The binder covers a surface made of loops on a DUF2141 domain-containing protein from Nostocales. These loops offer leucine, isoleucine and proline side chains, interspersed with glycines and a few polar residues.

The target's sequence is: MQERSSLPSSNCIDTTSTLTVEIDNLRNYLGKVYVSLFADGKGFPHNAKNAVQVKIVEITDIPLIIKFDRLQPGDYAIALIHDENGDGKLNCNILGIPTEGFGFSQNPPLRIGSPKFQETMFPVSGANTTIRIKVIYLLGG

The starting design, a helical minibinder of 83 residues, is: MTRREIARRVVYLFFMGTAEEYFQALAEELDAGMISERKLLEELVEALERMLELMPDDEEMREAKRIARYVLRKARRILREMQ

Backbone model:
Amino acid sequence: MQERSSLPSSNCIDTTSTLTVEIDNLRNYLGKVYVSLFADGKGFPHNAKNAVQVKIVEITDIPLIIKFDRLQPGDYAIALIHDENGDGKLNCNILGIPTEGFGFSQNPPLRIGSPKFQETMFPVSGANTTIRIKVIYLLGG
Amino acid sequence: MTRREIARRVVYLFFMGTAEEYFQALAEELDAGMISERKLLEELVEALERMLELMPDDEEMREAKRIARYVLRKARRILREMQ
Repeated sequence: MQERSSLPSSNCIDTTSTLTVEIDNLRNYLGKVYVSLFADGKGFPHNAKNAVQVKIVEITDIPLIIKFDRLQPGDYAIALIHDENGDGKLNCNILGIPTEGFGFSQNPPLRIGSPKFQETMFPVSGANTTIRIKVIYLLGG
Repeated sequence: MTRREIARRVVYLFFMGTAEEYFQALAEELDAGMISERKLLEELVEALERMLELMPDDEEMREAKRIARYVLRKARRILREMQ
């Protein structure tokens, strides 16, 4: 029997959170999903070096469920891509139109130009936070 | 401008520009005959149809969507004429 109430760490549950992300509308099981978690707007959404965590996950189910554990409370934003060919970047044609799927937390309305952190941010607090991101495809169905 | 410079400008505008700037650049390239490959035109039509469906119908987007519809109509016409 695991009993958490007897451990000092139970008093610290409020200081870390688990974020569950449901990734909807993936169109196939090809490649991987790259999910970048940002804690501020620096480099958002394009520069993954500024993300506090990056996950590269196999598509095991549709919808795909991923978790970020041990997060400090705060505002976060997610940018993700469905990297169908496995090259680690959002492919586009010569007109700049993405040929693979992409998505952002808060599912902002589609616009040309990248969404801003403030437009996509969501609070993480308490023990668990759950969000849903709908993948957008402009080409290929 | 060279094809590479044109592609770089259009790609830049998709990620960093406004909708109006992007669609206007596409209109200019299409009018100049710089977008003439069947596959590329087919992708443009498909993407524009999706963008017009997903982009909001507010005052800010009105002009951008008007230009996008012009680009879509011209791209469709060029494709029909390729048969």

All structures and effects here come from comparing computed models, and none is measured. Each round makes substitutions in the parent, the best design up to that point.

Round 1 changes L to I at position 40 and M to Q at position 55. The binder's L40 rests on the target's I94 and L95, and its M55 on the target's L110. The predicted consequence is much weaker binding. Both new residues keep those partners, but the binder's E46 loses its hydrogen bond to the target's G141, and its A47 leaves the target's L139. Earlier branching at 40 or a polar amide at 55 may fit these leucine-rich patches less well.

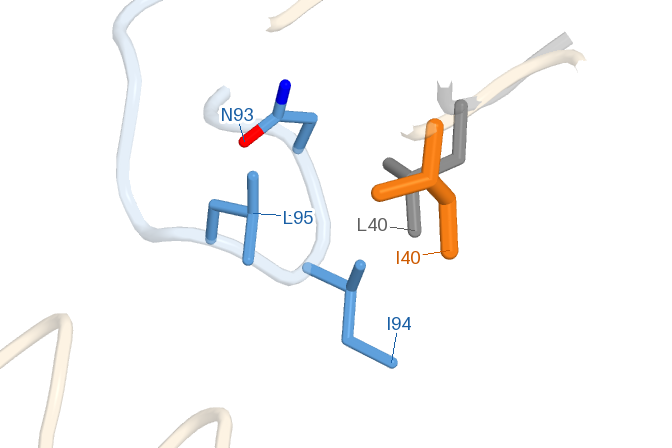
L to I at position 40 beside the target's N93, I94 and L95, with the old side chain gray, the new one orange and target residues blue. Dashes in these pictures mark polar contacts in a single prediction; the text follows the consensus of the predictions, so the two can differ.

Round 2 changes R to K at position 3 and V to M at position 10, both in the first helix. The old arginine grazes the target's I94, and the valine lies against L95. All told, the variant is predicted to bind more strongly, and it becomes the parent. The binder's K3 makes no lasting contact, M10 stays on the target's L95, and the binder's F15 gains the target's L90. Flexible methionine may seat the helix better, though the two substitutions are not tested apart.

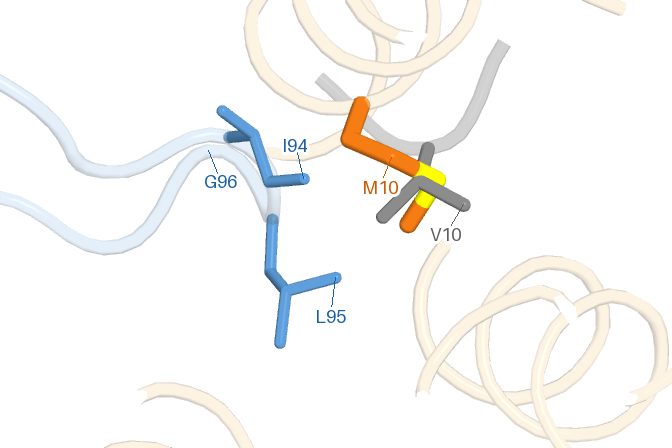
V to M at position 10, with the target's I94, L95 and G96.

Round 3 changes E to Q at position 43 and P to A at position 56. The glutamate hydrogen-bonds to the target's N93 and touches L139, while the proline meets P109 and R111. Relative to the parent, predicted binding is about the same, and the pair is not kept. Glutamine preserves the glutamate's contacts, so the charge seems dispensable, and alanine retains only P109. A backbone hydrogen bond forms between the binder's L54 and the target's L110, perhaps offsetting one lost between the binder's F15 and the target's S114.

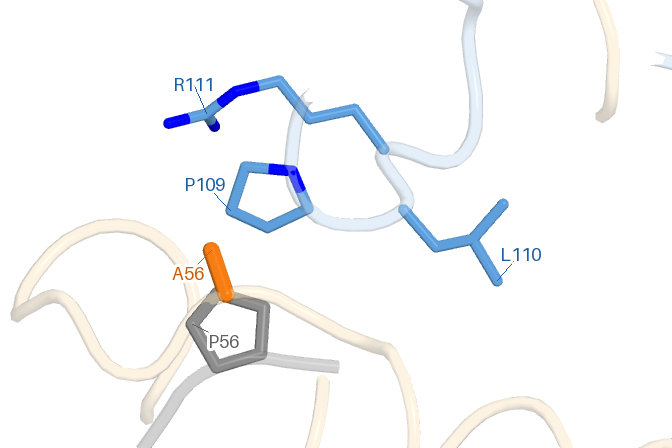
P to A at position 56, with the target's P109, L110 and R111.

Round 4 changes Y to Q at position 22 and P to Q at position 56. The tyrosine, in the second helix, hydrogen-bonds to the backbone of the target's L95 and leans on I112, while the proline contacts P109 and R111. The modelled result is a large drop in binding. The binder's Q22 keeps I112 but bonds to the G113 backbone instead, and Q56 keeps only P109. The binder's L26 and L44 also leave the target's L95, and its A19 leaves I112. Since round 3 tolerates losing the proline, the tyrosine is the likelier cause, as its ring may brace the residues around it.

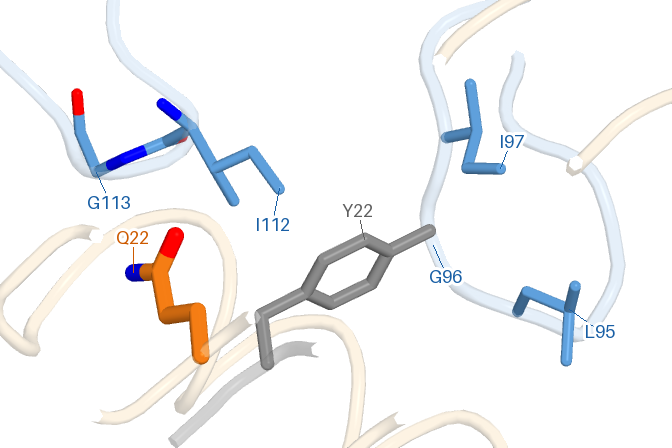
Y to Q at position 22, with the target's L95, I112 and G113.

Round 5 changes R to Y at position 50 and M to V at position 51, in the third helix. The arginine hydrogen-bonds to the backbone of the target's Y137 and lies along L138, and the methionine reaches I97, L110, I112 and L138. Overall, the variant is predicted to bind far more weakly. It has no reliable placement, so new contacts cannot be read. Tyrosine may not reproduce arginine's bond, and valine is probably too short to span the methionine's partners.

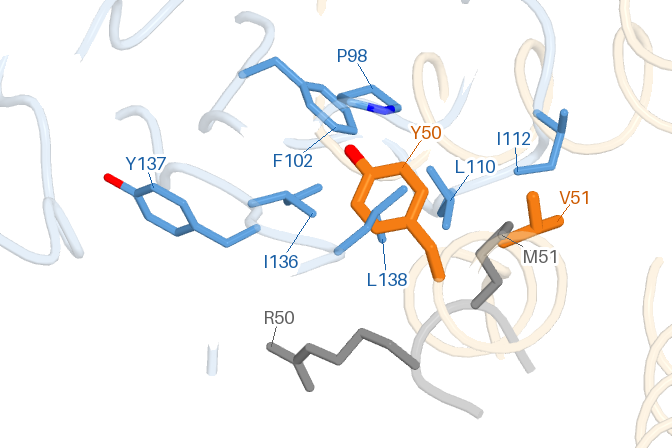
R to Y at position 50 and M to V at position 51, laid onto the parent's pose near the target's L110, I112, Y137 and L138.

Round 6 changes A to V at position 47 and R to L at position 50. The alanine sits against the target's I97 and L139, and the arginine engages Y137 and L138. Against the parent, this is a much poorer binder in the model, again without a dependable pose. Leucine's side chain cannot donate a hydrogen bond, and valine may crowd a space that suits alanine.

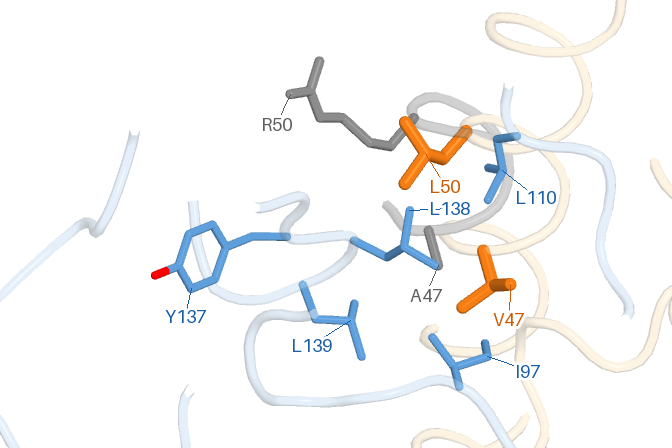
A to V at position 47 and R to L at position 50, laid onto the parent's pose near the target's I97, Y137, L138 and L139.

Round 7 changes E to F at position 46 and M to Y at position 55. The glutamate touches the target's L139 and hydrogen-bonds to the backbone of G140 and G141, and the methionine touches L110. The computed effect is a steep loss of binding. The phenylalanine covers L138 and L139 but gives up the hydrogen bonds. The tyrosine spreads over L110, R111 and I112, bonding to the I112 backbone. Meanwhile the binder's L40, A47 and M51 lose the target's N93, L139 and I97 respectively, suggesting that the rings displace the third helix.

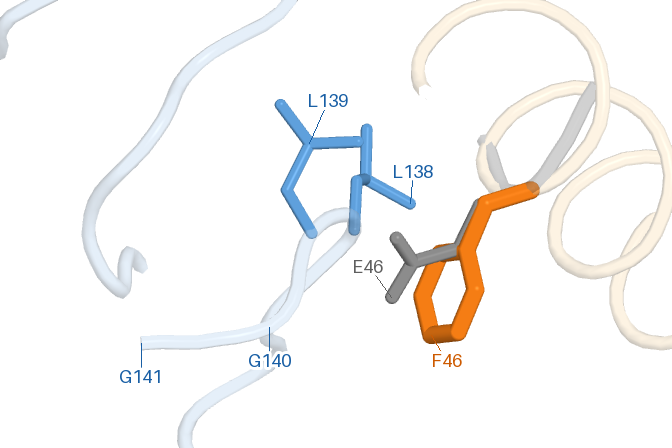
E to F at position 46, with the target's L138, L139, G140 and G141.

Round 8 changes F to Y at position 14 and L to R at position 54. The phenylalanine nestles among the target's G96, P98, I112 and L138 and shares a backbone hydrogen bond with G113, while the leucine rests on L110. Taken together, the substitutions are predicted to weaken binding greatly. The binder shifts, and neither new residue holds a stable contact. A hydroxyl in that nonpolar hollow, or a charge against L110, could explain the move.

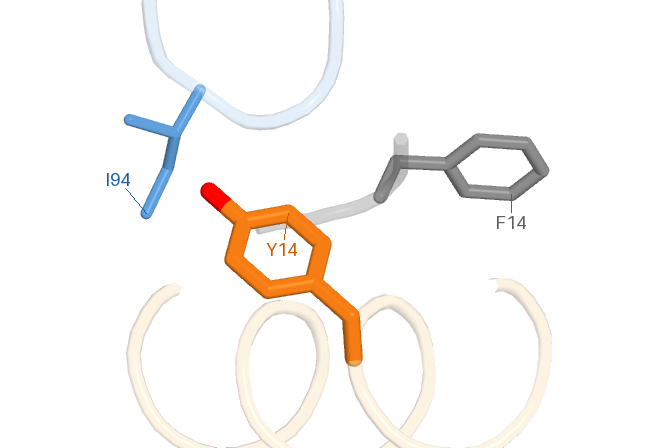
F to Y at position 14, with the old binder laid onto the new pose and the target's I94 drawn.

Round 9 changes F to L at positions 14 and 15, E to Y at position 46 and D to E at position 58. The binder's F14 fills the hollow just described, and its F15 contacts the target's H46, L90, C92 and P98, with backbone hydrogen bonds to H46 and S114. The glutamate bonds to the target's G140 and G141, and the aspartate forms a salt bridge with R111. Compared with the parent, expected binding is far weaker, and no trustworthy pose emerges. Losing both rings is a plausible cause, but the other substitutions may contribute.

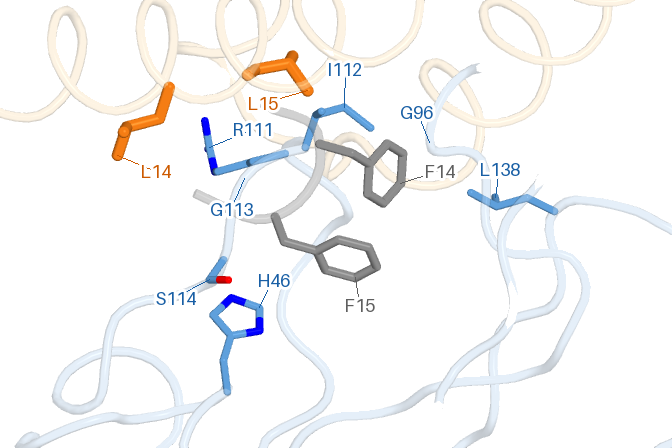
F to L at positions 14 and 15, laid onto the parent's pose near the target's H46, G96, I112 and S114.

Round 10 changes F to V at position 14, Y to L at position 22, R to L at position 50 and E to Q at position 60. The first three old residues hold the target's hollow, L95 backbone and Y137 backbone respectively, and the glutamate pairs with R111. The prediction is a severe loss of binding, with no settled placement. Valine probably underfills the hollow, and neither leucine can replace a side-chain hydrogen bond.

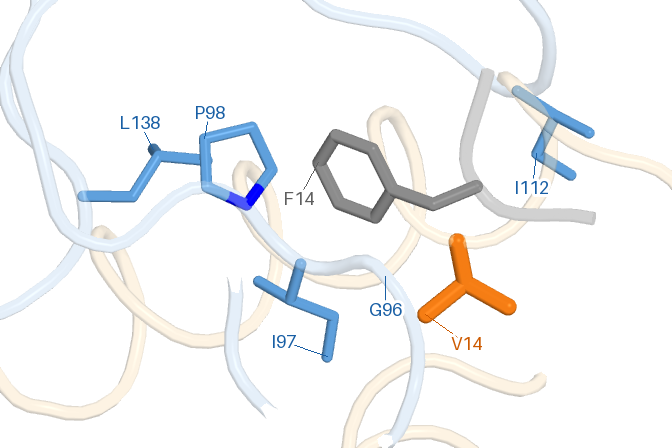
F to V at position 14, with the target's G96, P98, I112 and L138.

Round 11 changes F to Q at position 15 and M to F at position 51. The old ring spans the target's H46, L90, C92 and P98, and the methionine spans I97, L110, I112 and L138. All told, the variant binds more weakly in the model. Glutamine keeps H46 and the backbone bonds to S114 but loses the ring's other partners, and the new phenylalanine misses I97. The binder's A47, M55 and D58 lose contacts too. Backbone bonding apparently does not make up for reduced nonpolar contact.

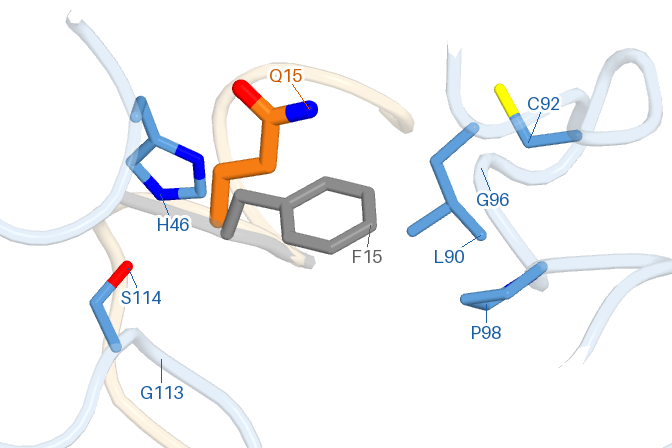
F to Q at position 15, with the target's H46, L90, C92, P98 and S114.

Round 12 changes F to L at position 15, I to V at position 35, L to V at position 54 and M to H at position 55. The phenylalanine covers the patch by the target's H46, the isoleucine touches L95, and the leucine and methionine share L110. Relative to the parent, this is predicted to be a poorer binder. Both valines keep their partners, but histidine moves to R111, and the binder's M51 loses the target's I97 and L110. Leucine at 15 misses L90, C92 and P98 just as glutamine does, which suggests that hydrophobicity cannot replace the ring's breadth.

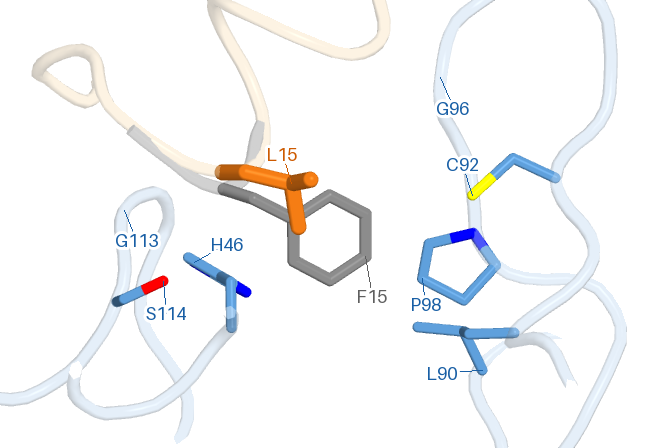
F to L at position 15, with the target's H46, L90, C92, P98 and S114.

Round 13 changes F to Q at position 15, Y to K at position 22, F to Y at position 23 and E to Q at position 60. The old residues respectively contact the target's H46 patch, L95 and I112, I112 alone, and R111. The computed consequence is much weaker binding, with no credible pose. Glutamine at 15 still allows a pose in round 11, so the other substitutions probably add to the damage, perhaps through lysine's charge beside I112.

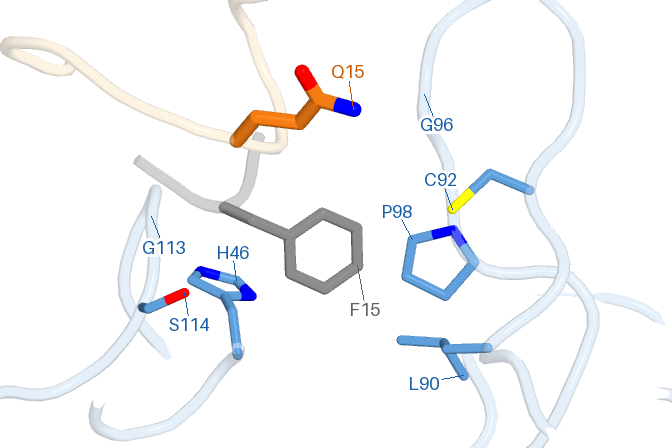
F to Q at position 15, with the target's H46, L90, C92 and P98.

Round 14 changes F to L at position 15, G to A at position 17, Y to N at position 22 and R to Y at position 50. The glycine, in a loop, brushes the target's I112 and G113, while the other three old residues hold the H46 patch, L95 and Y137. In sum, the variant is expected to bind far more weakly, and its placement is uncertain. Every earlier variant altered at 15, 22 or 50 also loses ground, so alanine's own effect cannot be judged.

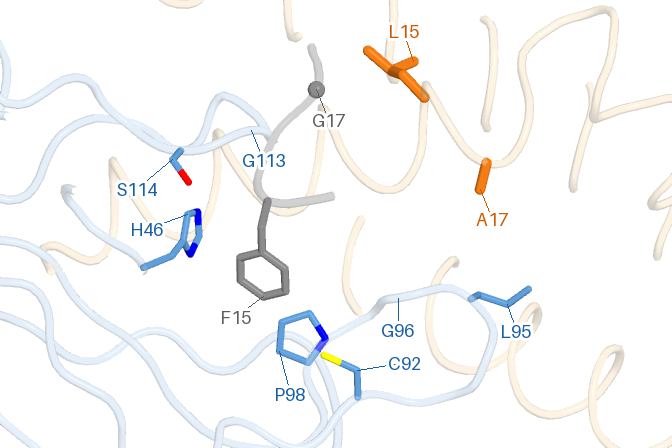
F to L at position 15 and G to A at position 17, laid onto the parent's pose near the target's H46, P98, G113 and S114.

Round 15 changes M to Y at position 10 and A to Y at position 19. The methionine lies on the target's L95 and the alanine on I112. Set against the parent, predicted binding falls sharply. The binder's Y10 keeps L95, while Y19 lands on L110 and R111. The binder's K3, T18 and E60 gain contacts, but its F14 and Y22 lose the target's I112, and F14 loses its bond to G113. The bulk at 19 probably pries those rings away.

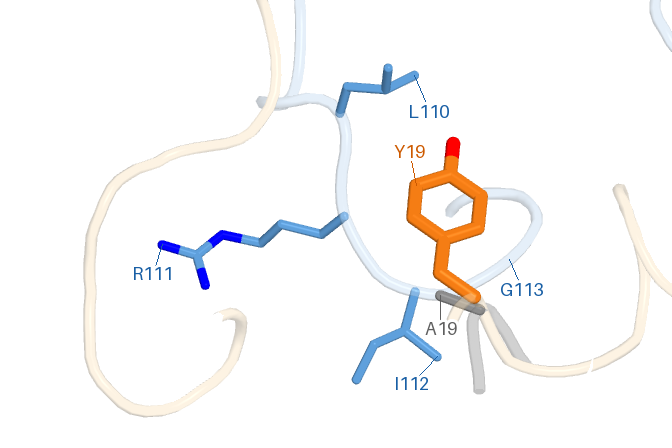
A to Y at position 19, with the target's L110, R111, I112 and G113.

Round 16 changes V to R at position 11, E to Q at position 43, P to A at position 56 and D to T at position 58. The valine touches the target's C92 and G96, the glutamate N93 and L139, and the proline P109 and R111, while the aspartate forms a salt bridge with R111. Predicted binding improves, and all four substitutions are kept. Arginine hydrogen-bonds to the backbone of the target's L90, and threonine has no steady partner. The binder's Q43 and A56 behave as in round 3, with the same exchange of backbone bonds, and its M61 leaves the target's R111. Because that pair is neutral alone, the gain probably involves position 11 or 58, with the arginine's new bond the most visible explanation.

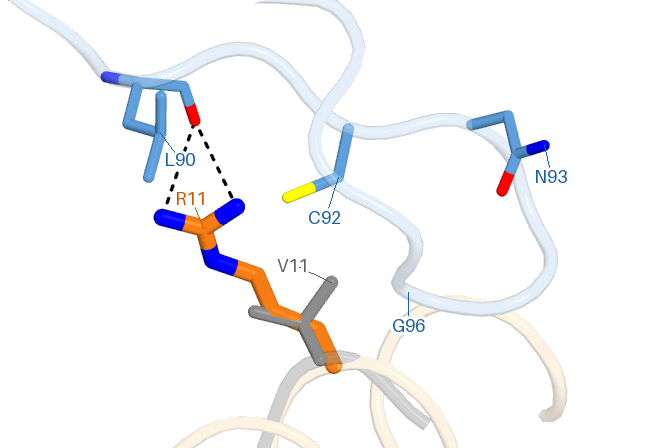
V to R at position 11, with the target's L90, C92, N93 and G96.

The round 16 variant is the best design overall and is predicted to bind far better than the start, with a confidently modelled interface. It carries the substitutions from rounds 2 and 16.

Its sequence is: MTKREIARRMRYLFFMGTAEEYFQALAEELDAGMISERKLLEQLVEALERMLELMADTEEMREAKRIARYVLRKARRILREMQ

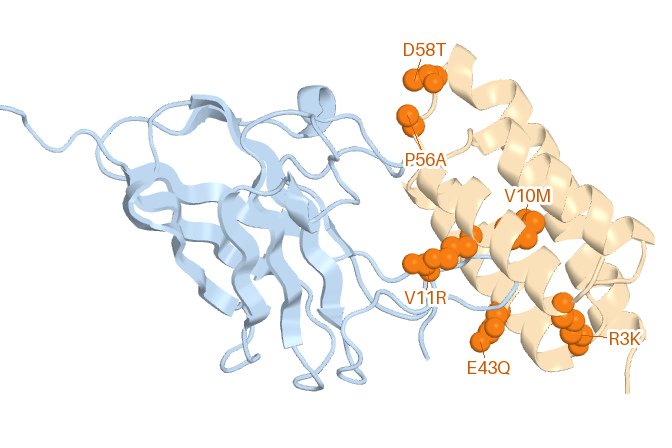
The final complex, with the target pale blue, the binder pale orange and the side chains that differ from the start as orange spheres.

The predictions favor a binder that packs closely around the target's L95, L110, I112 and L138 and hydrogen-bonds to exposed loop backbone, though no substitution is tested alone. They favor phenylalanine at binder positions 14 and 15, tyrosine at 22, and nonpolar, nonaromatic side chains in M10, L40, M51, L54 and M55. Alanine suits the close approaches at 19 and 47. The binder's R11, E46 and R50 supply long polar side chains that reach the backbone of the target's L90, G140 and Y137.

Positions 43 and 56 appear more forgiving, and the salt bridge from 58 seems expendable while the binder's E60 still pairs with the target's R111. The models argue against shrinking the aromatic anchors, putting polar groups against the target's L110, or adding rings at 19, 46, 50, 51 or 55, where new bulk accompanies the loss of existing contacts or of the pose itself.